# Mutating a minibinder against a DUF6614 family protein

The target is a DUF6614 family protein from Paracoccaceae: MAYHMHTIFNLKPGVAADAFQSALADFATHLCGNDLLLEVGTLGRRHRNPSLDTDKERDHEFFVTMTFSSRSQADNAVERIRACSEPLLALHRAVYGKVRDQVFTCFEDI

The starting minibinder: NRARRRIRRLERRIRFYLRQMRRIAASGGLNTPRGRRRFRRLKRRLFRALRQLRRASRSSSITPAERAAAEAFGDRMQDAFMDRFLKYYLDD

Predicted complex (target, then binder):
């Protein structure tokens, strides 16, 4: 059963979306290559559609979803990240060092 | 200016929380349940204060330069936490 981590966030000043996308791709490719991630979804920029965007509370401008093949795969990825071993540490730092205000929510397929 | 005073207060509070977390770690407190509970409480307060700082910096009475400085401070403090305490970021 697929397990999804949905992330909304802002980029730090001076960080281009394509620079973030490259860092995320490198991180995700490493995770996938180590059986720690199934796929990374599209990086999205918020459009404040007057009819469809009803959230007055949050100012996050970006989202991305990381999908794991199972909750166990997600737990393994977290444990590997907590080990703080290279090259994963540098790849992860390249991602989280570019963002602010991040909020994670997790969802399972029904 | 009320917004400026709130920003300064929040910045002092953020420094204090991070300093206390470092003290717990340096004293071996993370090896005890009591120390871990206090650390988690400080982490929650730290991230709440960081969110409050960002919100306060967006007040209409805060200049763009002041906002940038407050946001840069918040980024530095978050990075300082992550650099030393990454393994505790995803706990609780």
């Amino acid at each position: 059963m697929a397990y999804h981590m949905h992330t909304i966030f802002n980029l730090k000043p001076g960080v281009a979306a394509d620079a973030f996308q490259s860092a995320l791709a490198d991180f995700a490719t490493h995770l996938c290559g180590n059986d720690l991630l199934l796929e990374v979804g599209t990086l999205g920029r918020r459009h404040r559609n007057p009819s469809l965007d009803t959230d007055k509370e949050r100012d996050h401008e970006f989202f991305v979803t990381m999908t794991f093949s199972s909750r166990s795969q997600a737990d393994n990825a977290v444990e590997r990240i907590r080990a703080c071993s290279e090259p994963l540490l540098a790849l992860h730092r390249a991602v989280y060092g570019k963002v602010r205000d991040q909020v994670f929510t997790c969802f399972e397929d029904i | 200016n009320r917004a400026r005073r709130r920003i300064r207060r929040l910045e002092r509070r953020i420094r204090f929380y991070l300093r206390q977390m470092r003290r717990i770690a340096a004293s071996g407190g993370l090896n005890t349940p009591r120390g871990r509970r206090r650390f988690r409480r400080l982490k929650r307060r730290l991230f709440r204060a960081l969110r409050q700082l960002r919100r306060a910096s967006r007040s209409s009475s805060i200049t763009p330069a002041e906002r940038a400085a407050a946001e840069a401070f918040g980024d530095r403090m978050q990075d300082a936490f992550m650099d030393r305490f990454l393994k505790y970021y995803l706990d609780d």

All structures and binding outcomes here are computed predictions, not measurements.

## The binder's helices and C-terminal loop

The first candidate carries p.Arg54Tyr, which, per the model, probably enhances recognition of the target. Arg54, in binder helix 2, forms salt bridges with the target's Asp59 and Asp101 but sits near the positive Arg100. Tyrosine packs against Arg100 and Asp101, plausibly relieving that repulsion. This candidate becomes the baseline, the best design so far, on which further mutations are made.

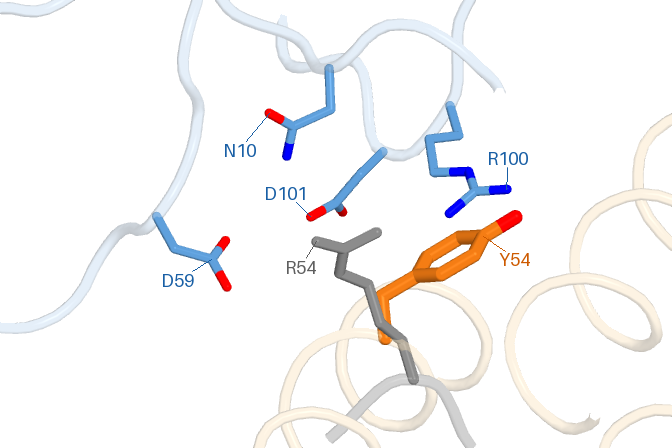
p.Arg54Tyr near target Asp59, Arg100 and Asp101, with the old side chain gray, the new one orange and target residues blue. Only one of the repeated predictions is pictured each time, with dashes for its possible hydrogen bonds; the description keeps to bonds found in a majority of the models.

Once p.Asp75Glu, p.Lys87Glu and p.Asp91Gln are made together, the predicted interaction is severely undermined. In the baseline, binder Asp75 and Asp91 pair with the target's Arg100 and Arg82, while Lys87 only grazes the surface. The candidate cannot be placed reliably, and no single mutation can be blamed.

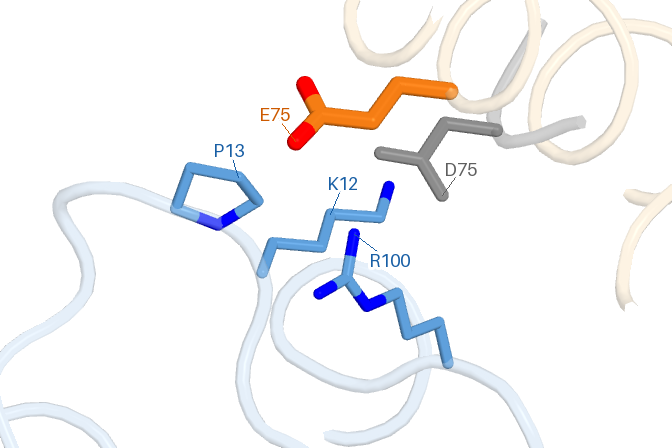
p.Asp75Glu near target Lys12, Pro13 and Arg100.

There is reason to expect that p.Tyr89Ser makes binding weaker. From the binder's C-terminal loop, Tyr89 hydrogen-bonds to the target's Gln102. Serine makes no lasting contact, presumably because it is too short, so tyrosine stays.

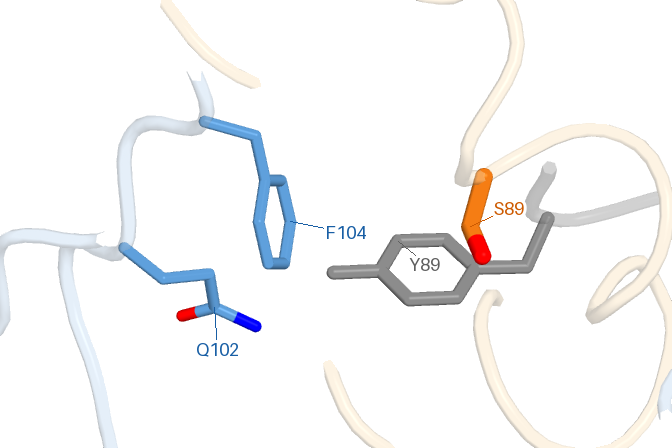
p.Tyr89Ser near target Gln102 and Phe104.

The modeled complex suggests that p.Leu90Tyr tightens binding. Leucine at this loop position rests on the target's helical Val78 and Ile81. Tyrosine keeps those contacts and also packs against and hydrogen-bonds to His92, so a larger ring seems to fill the site better. The mutation joins the baseline.

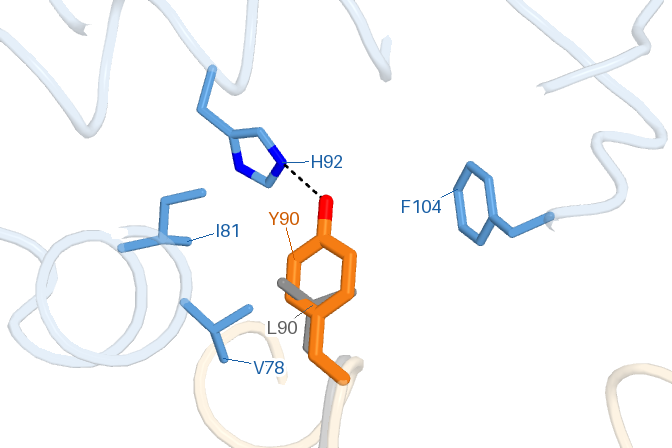
p.Leu90Tyr near target Val78, Ile81, His92 and Phe104.

## Around the target's charged residues

Per the model, p.Asp75His probably impairs recognition severely. Asp75, in binder helix 3, lies against the target's Lys12 and forms a salt bridge with Arg100. Histidine touches Lys12 and Pro13 but loses the bridge. Binder Arg55 and Arg58 also release the target's Glu57 and Asp59, so the damage may extend to helix 2.

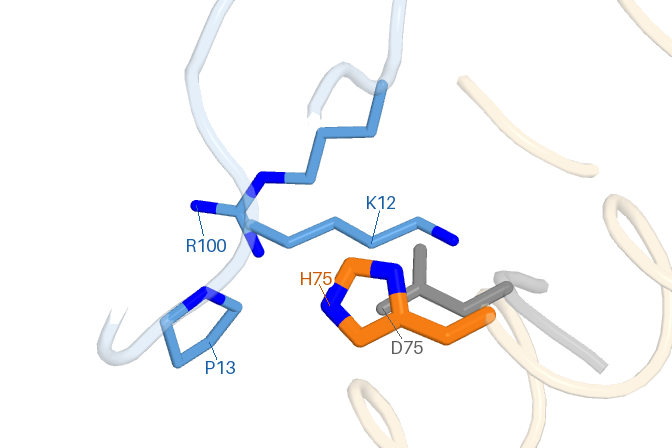
p.Asp75His near target Lys12, Pro13 and Arg100.

Once p.Asp75Asn is made, the modeled interaction is greatly undermined. The neutral amide still meets the target's Lys12, but offers Arg100 a hydrogen bond in place of a salt bridge, and helix 2 again loses contacts. This baseline appears to depend on the negative charge, and it keeps Asp75.

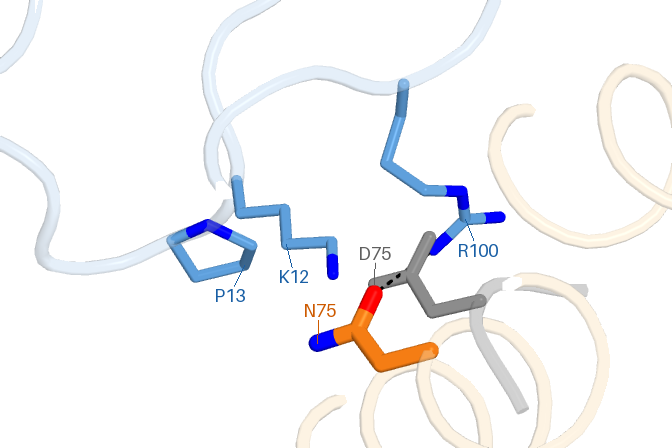
p.Asp75Asn near target Lys12, Pro13 and Arg100.

There is reason to expect that p.Lys87Pro makes binding neither stronger nor weaker. The binder's lysine only brushes the target's Arg82 and Cys84, whereas proline sits against Cys84 with a backbone hydrogen bond to Arg82. The loop apparently tolerates the rigid ring without benefiting, and Lys87 remains.

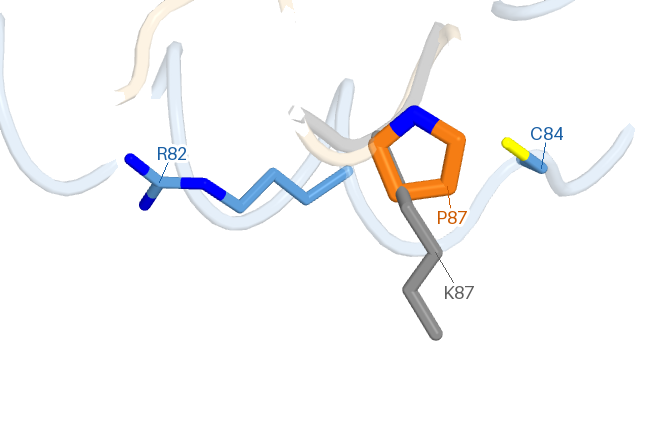
p.Lys87Pro near target Arg82 and Cys84.

The modeled complex suggests that p.Arg55Pro loosens binding. The binder's salt bridge to target Glu57 disappears with nothing in its place. Proline also lacks the backbone NH that a helix needs, so it may distort helix 2. The mutation is dropped.

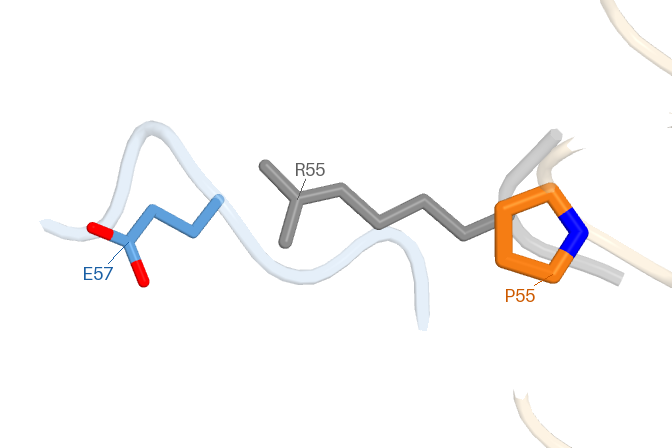
p.Arg55Pro near target Glu57.

Per the model, p.Arg51His probably leaves recognition intact. Arg51, in binder helix 2, scarcely reaches the target's Asp101 and Val103. Histidine hydrogen-bonds to Asp101, but this brings no clear gain, and the baseline stands.

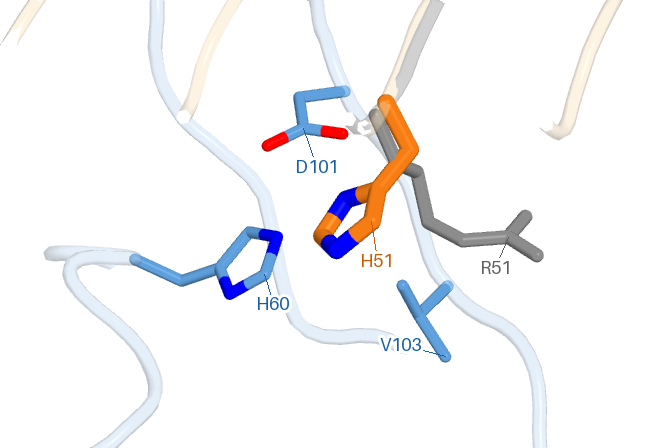
p.Arg51His near target His60, Asp101 and Val103.

Once p.Tyr54Glu is made, the predicted interaction is badly undermined. Glutamate gains a salt bridge with the target's Arg100 but places its charge beside Asp101, where the tyrosine packs without repulsion. With both charges so close, a charged binder residue of either sign seems to pay a price. Tyr54 stays.

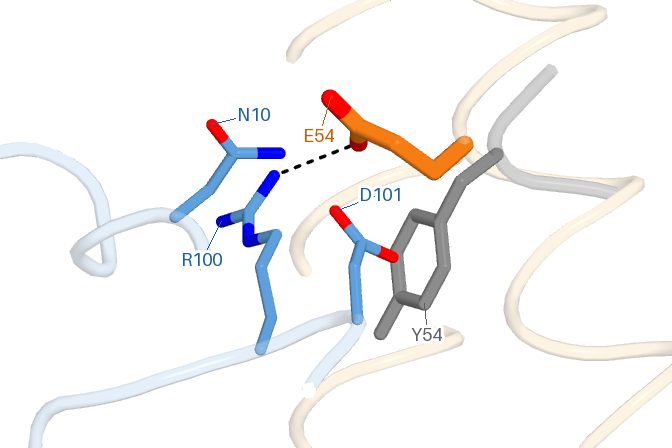
p.Tyr54Glu near target Asn10, Arg100 and Asp101.

There is reason to expect that p.Arg58Gln, p.Glu71Leu and p.Asp79Gln together make binding weaker. The binder gives up their respective salt bridges to the target's Asp59, Arg100 and Lys12. Leu71 lies against Pro13 and Arg100, and Gln79 hydrogen-bonds to Tyr96, but these apparently fail to compensate. The individual effects cannot be separated, and none of the mutations is kept.

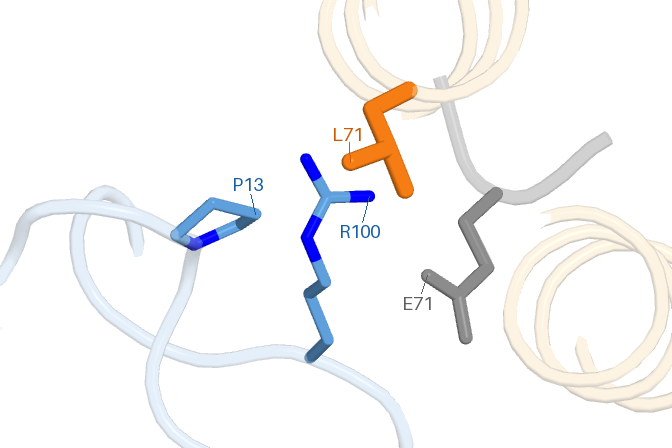
p.Glu71Leu near target Pro13 and Arg100.

## The C-terminal loop beside the target's Arg82

The modeled complex suggests that p.Lys87Arg does not appreciably change binding. Arginine makes closer contact than lysine with the target's Arg82 and Cys84, and hydrogen-bonds to the Arg82 backbone. As with proline, the extra contact seems to matter little, and lysine is retained.

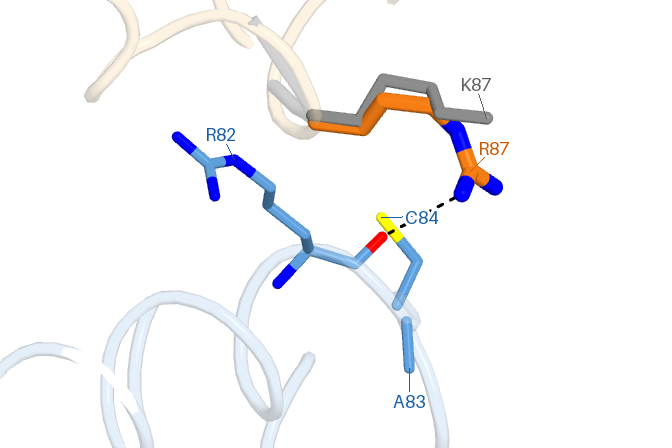
p.Lys87Arg near target Arg82, Ala83 and Cys84.

Per the model, p.Tyr90Phe probably leaves recognition intact. Phenylalanine loses the hydrogen bond to the target's His92 and gains a backbone one to Arg82, while still covering Val78, Ile81 and His92. This suggests that the ring matters more than the hydroxyl. The baseline keeps tyrosine.

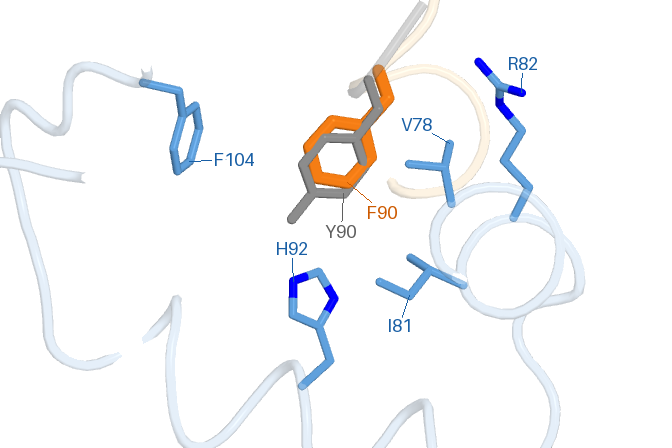
p.Tyr90Phe near target Val78, Ile81, Arg82, His92 and Phe104.

Once p.Arg55Asn, p.Tyr90Thr and p.Asp91Ala are combined, the computed interaction is greatly undermined. The binder loses salt bridges to the target's Glu57 and Arg82. Thr90 makes a backbone hydrogen bond to Arg82 but gives up the ring's packing. Any of these losses could contribute, and the candidate is set aside.

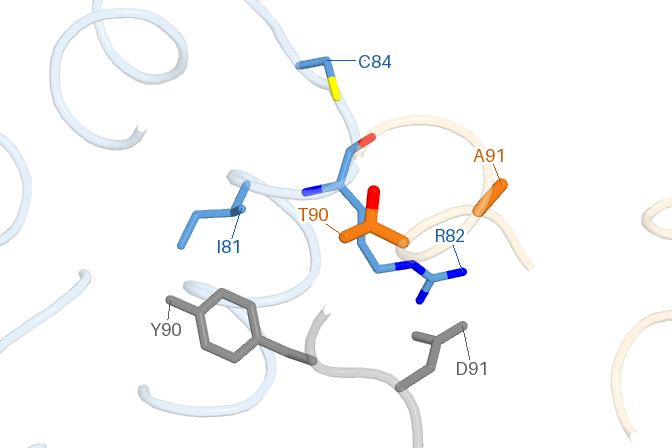
p.Tyr90Thr and p.Asp91Ala near target Ile81, Arg82 and Cys84, with the old binder laid onto the new pose.

## Across the target's loops and helices

There is reason to expect that p.Arg51His, p.Arg58Asp and p.Ser59Asp together make binding stronger. His51 now packs against the target's Asp59 and Asp101 and hydrogen-bonds to the former. Neither new aspartate holds a contact. Losing binder Arg58 sacrifices a salt bridge to target Asp59, but removes a positive charge near Arg100. Farther off, the binder's Tyr89 and Tyr90 gain contact with target His92 and Phe104, respectively. Since p.Arg51His alone is predicted to be neutral, the gain seems to need one or both of its companions. All three enter the baseline.

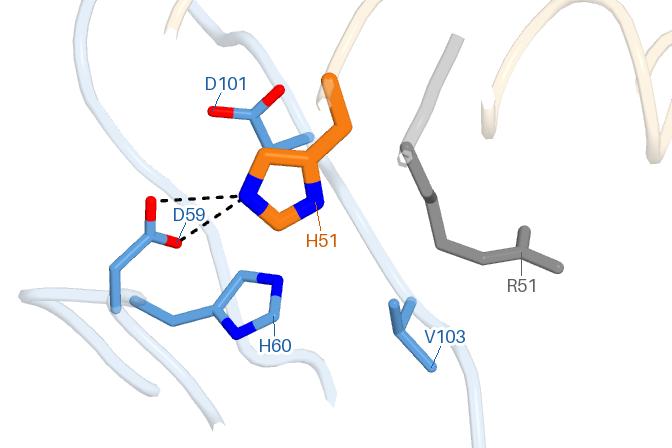
p.Arg51His near target Asp59, His60, Asp101 and Val103.

The modeled complex suggests that p.Tyr90Leu loosens binding sharply. Leucine still reaches the target's Val78, Ile81 and Phe104 but loses His92 and the backbone bond to Arg82. Binder Tyr89 also leaves His92. An aromatic ring again looks important here, so Tyr90 stays.

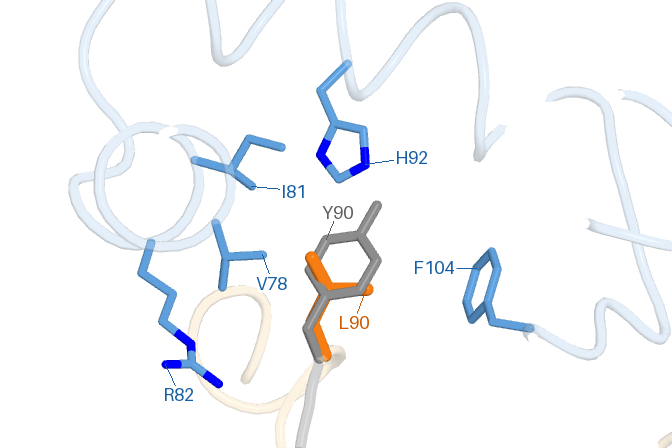
p.Tyr90Leu near target Val78, Ile81, Arg82, His92 and Phe104.

Per the model, p.Asp75His on the current baseline probably enhances recognition. Histidine stays against the target's Lys12 and, unlike before, replaces the Arg100 salt bridge with a hydrogen bond. Binder His51 gains contact with target His60, and binder Asp92 pairs with Arg82. Asparagine also bonded to Arg100, so that bond alone does not explain the reversal. Perhaps the remodeled, more acidic helix 2 region makes the charge at position 75 dispensable. The mutation is carried forward.

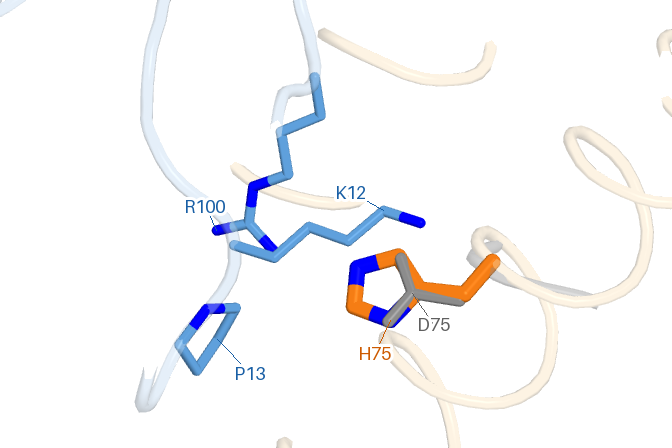
p.Asp75His near target Lys12, Pro13 and Arg100.

Once p.Tyr54Glu is made on this baseline, the predicted interaction is severely undermined. The ring that rests on the target's Arg100 is gone, and the model finds no dependable placement for the candidate. Repulsion from target Asp101 may again contribute, and tyrosine is retained.

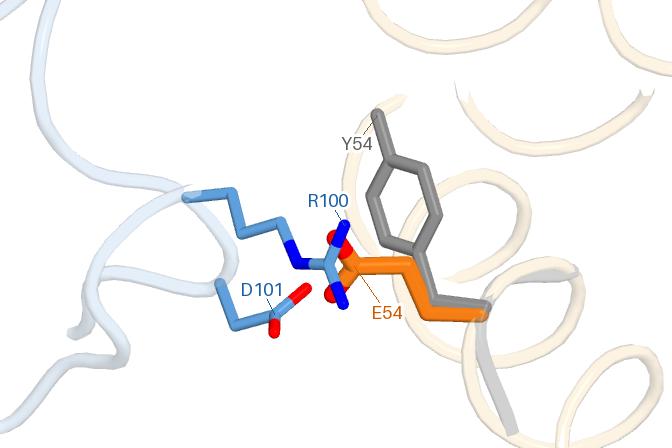
p.Tyr54Glu near target Arg100 and Asp101, with the candidate laid onto the earlier design's pose.

## The whole interface

The best design carries p.Arg51His, p.Arg54Tyr, p.Arg58Asp, p.Ser59Asp, p.Asp75His and p.Leu90Tyr. Its interface is modeled with confidence, and it is predicted to bind far better than the starting design.

Its sequence is: NRARRRIRRLERRIRFYLRQMRRIAASGGLNTPRGRRRFRRLKRRLFRALHQLYRASDDSSITPAERAAAEAFGHRMQDAFMDRFLKYYYDD

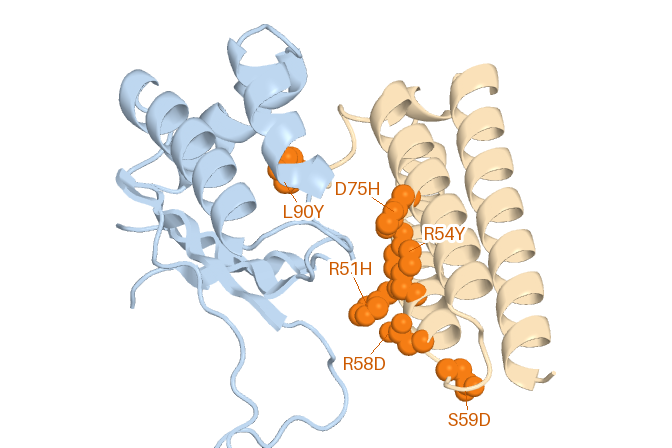
The final complex, with the target pale blue, the binder pale orange and side chains that differ from the start as orange spheres.

The predictions favor aromatic residues at the binder's main anchors. Position 90 needs a ring, tyrosine or phenylalanine, against the target's Val78, Ile81 and His92. Tyr89 reaches target Gln102 and neighboring aromatics, and Tyr54 lies uncharged against Arg100.

Around these anchors, binder Met82 and Leu86 cover target Tyr96, while binder Glu71, Arg55 and Asp92 complement the target's Arg100, Asp59 and Arg82, respectively. Position 87 accepts lysine, arginine or proline. Histidine at 51 is favored in company with aspartates at 58 and 59, and position 75 prefers aspartate before those changes but histidine after them.

The predictions disfavor charge at binder position 54, proline at 55, and smaller, nonaromatic side chains at 89 or 90. They also show that an added contact need not improve a design, and that a mutation's value can change with the baseline.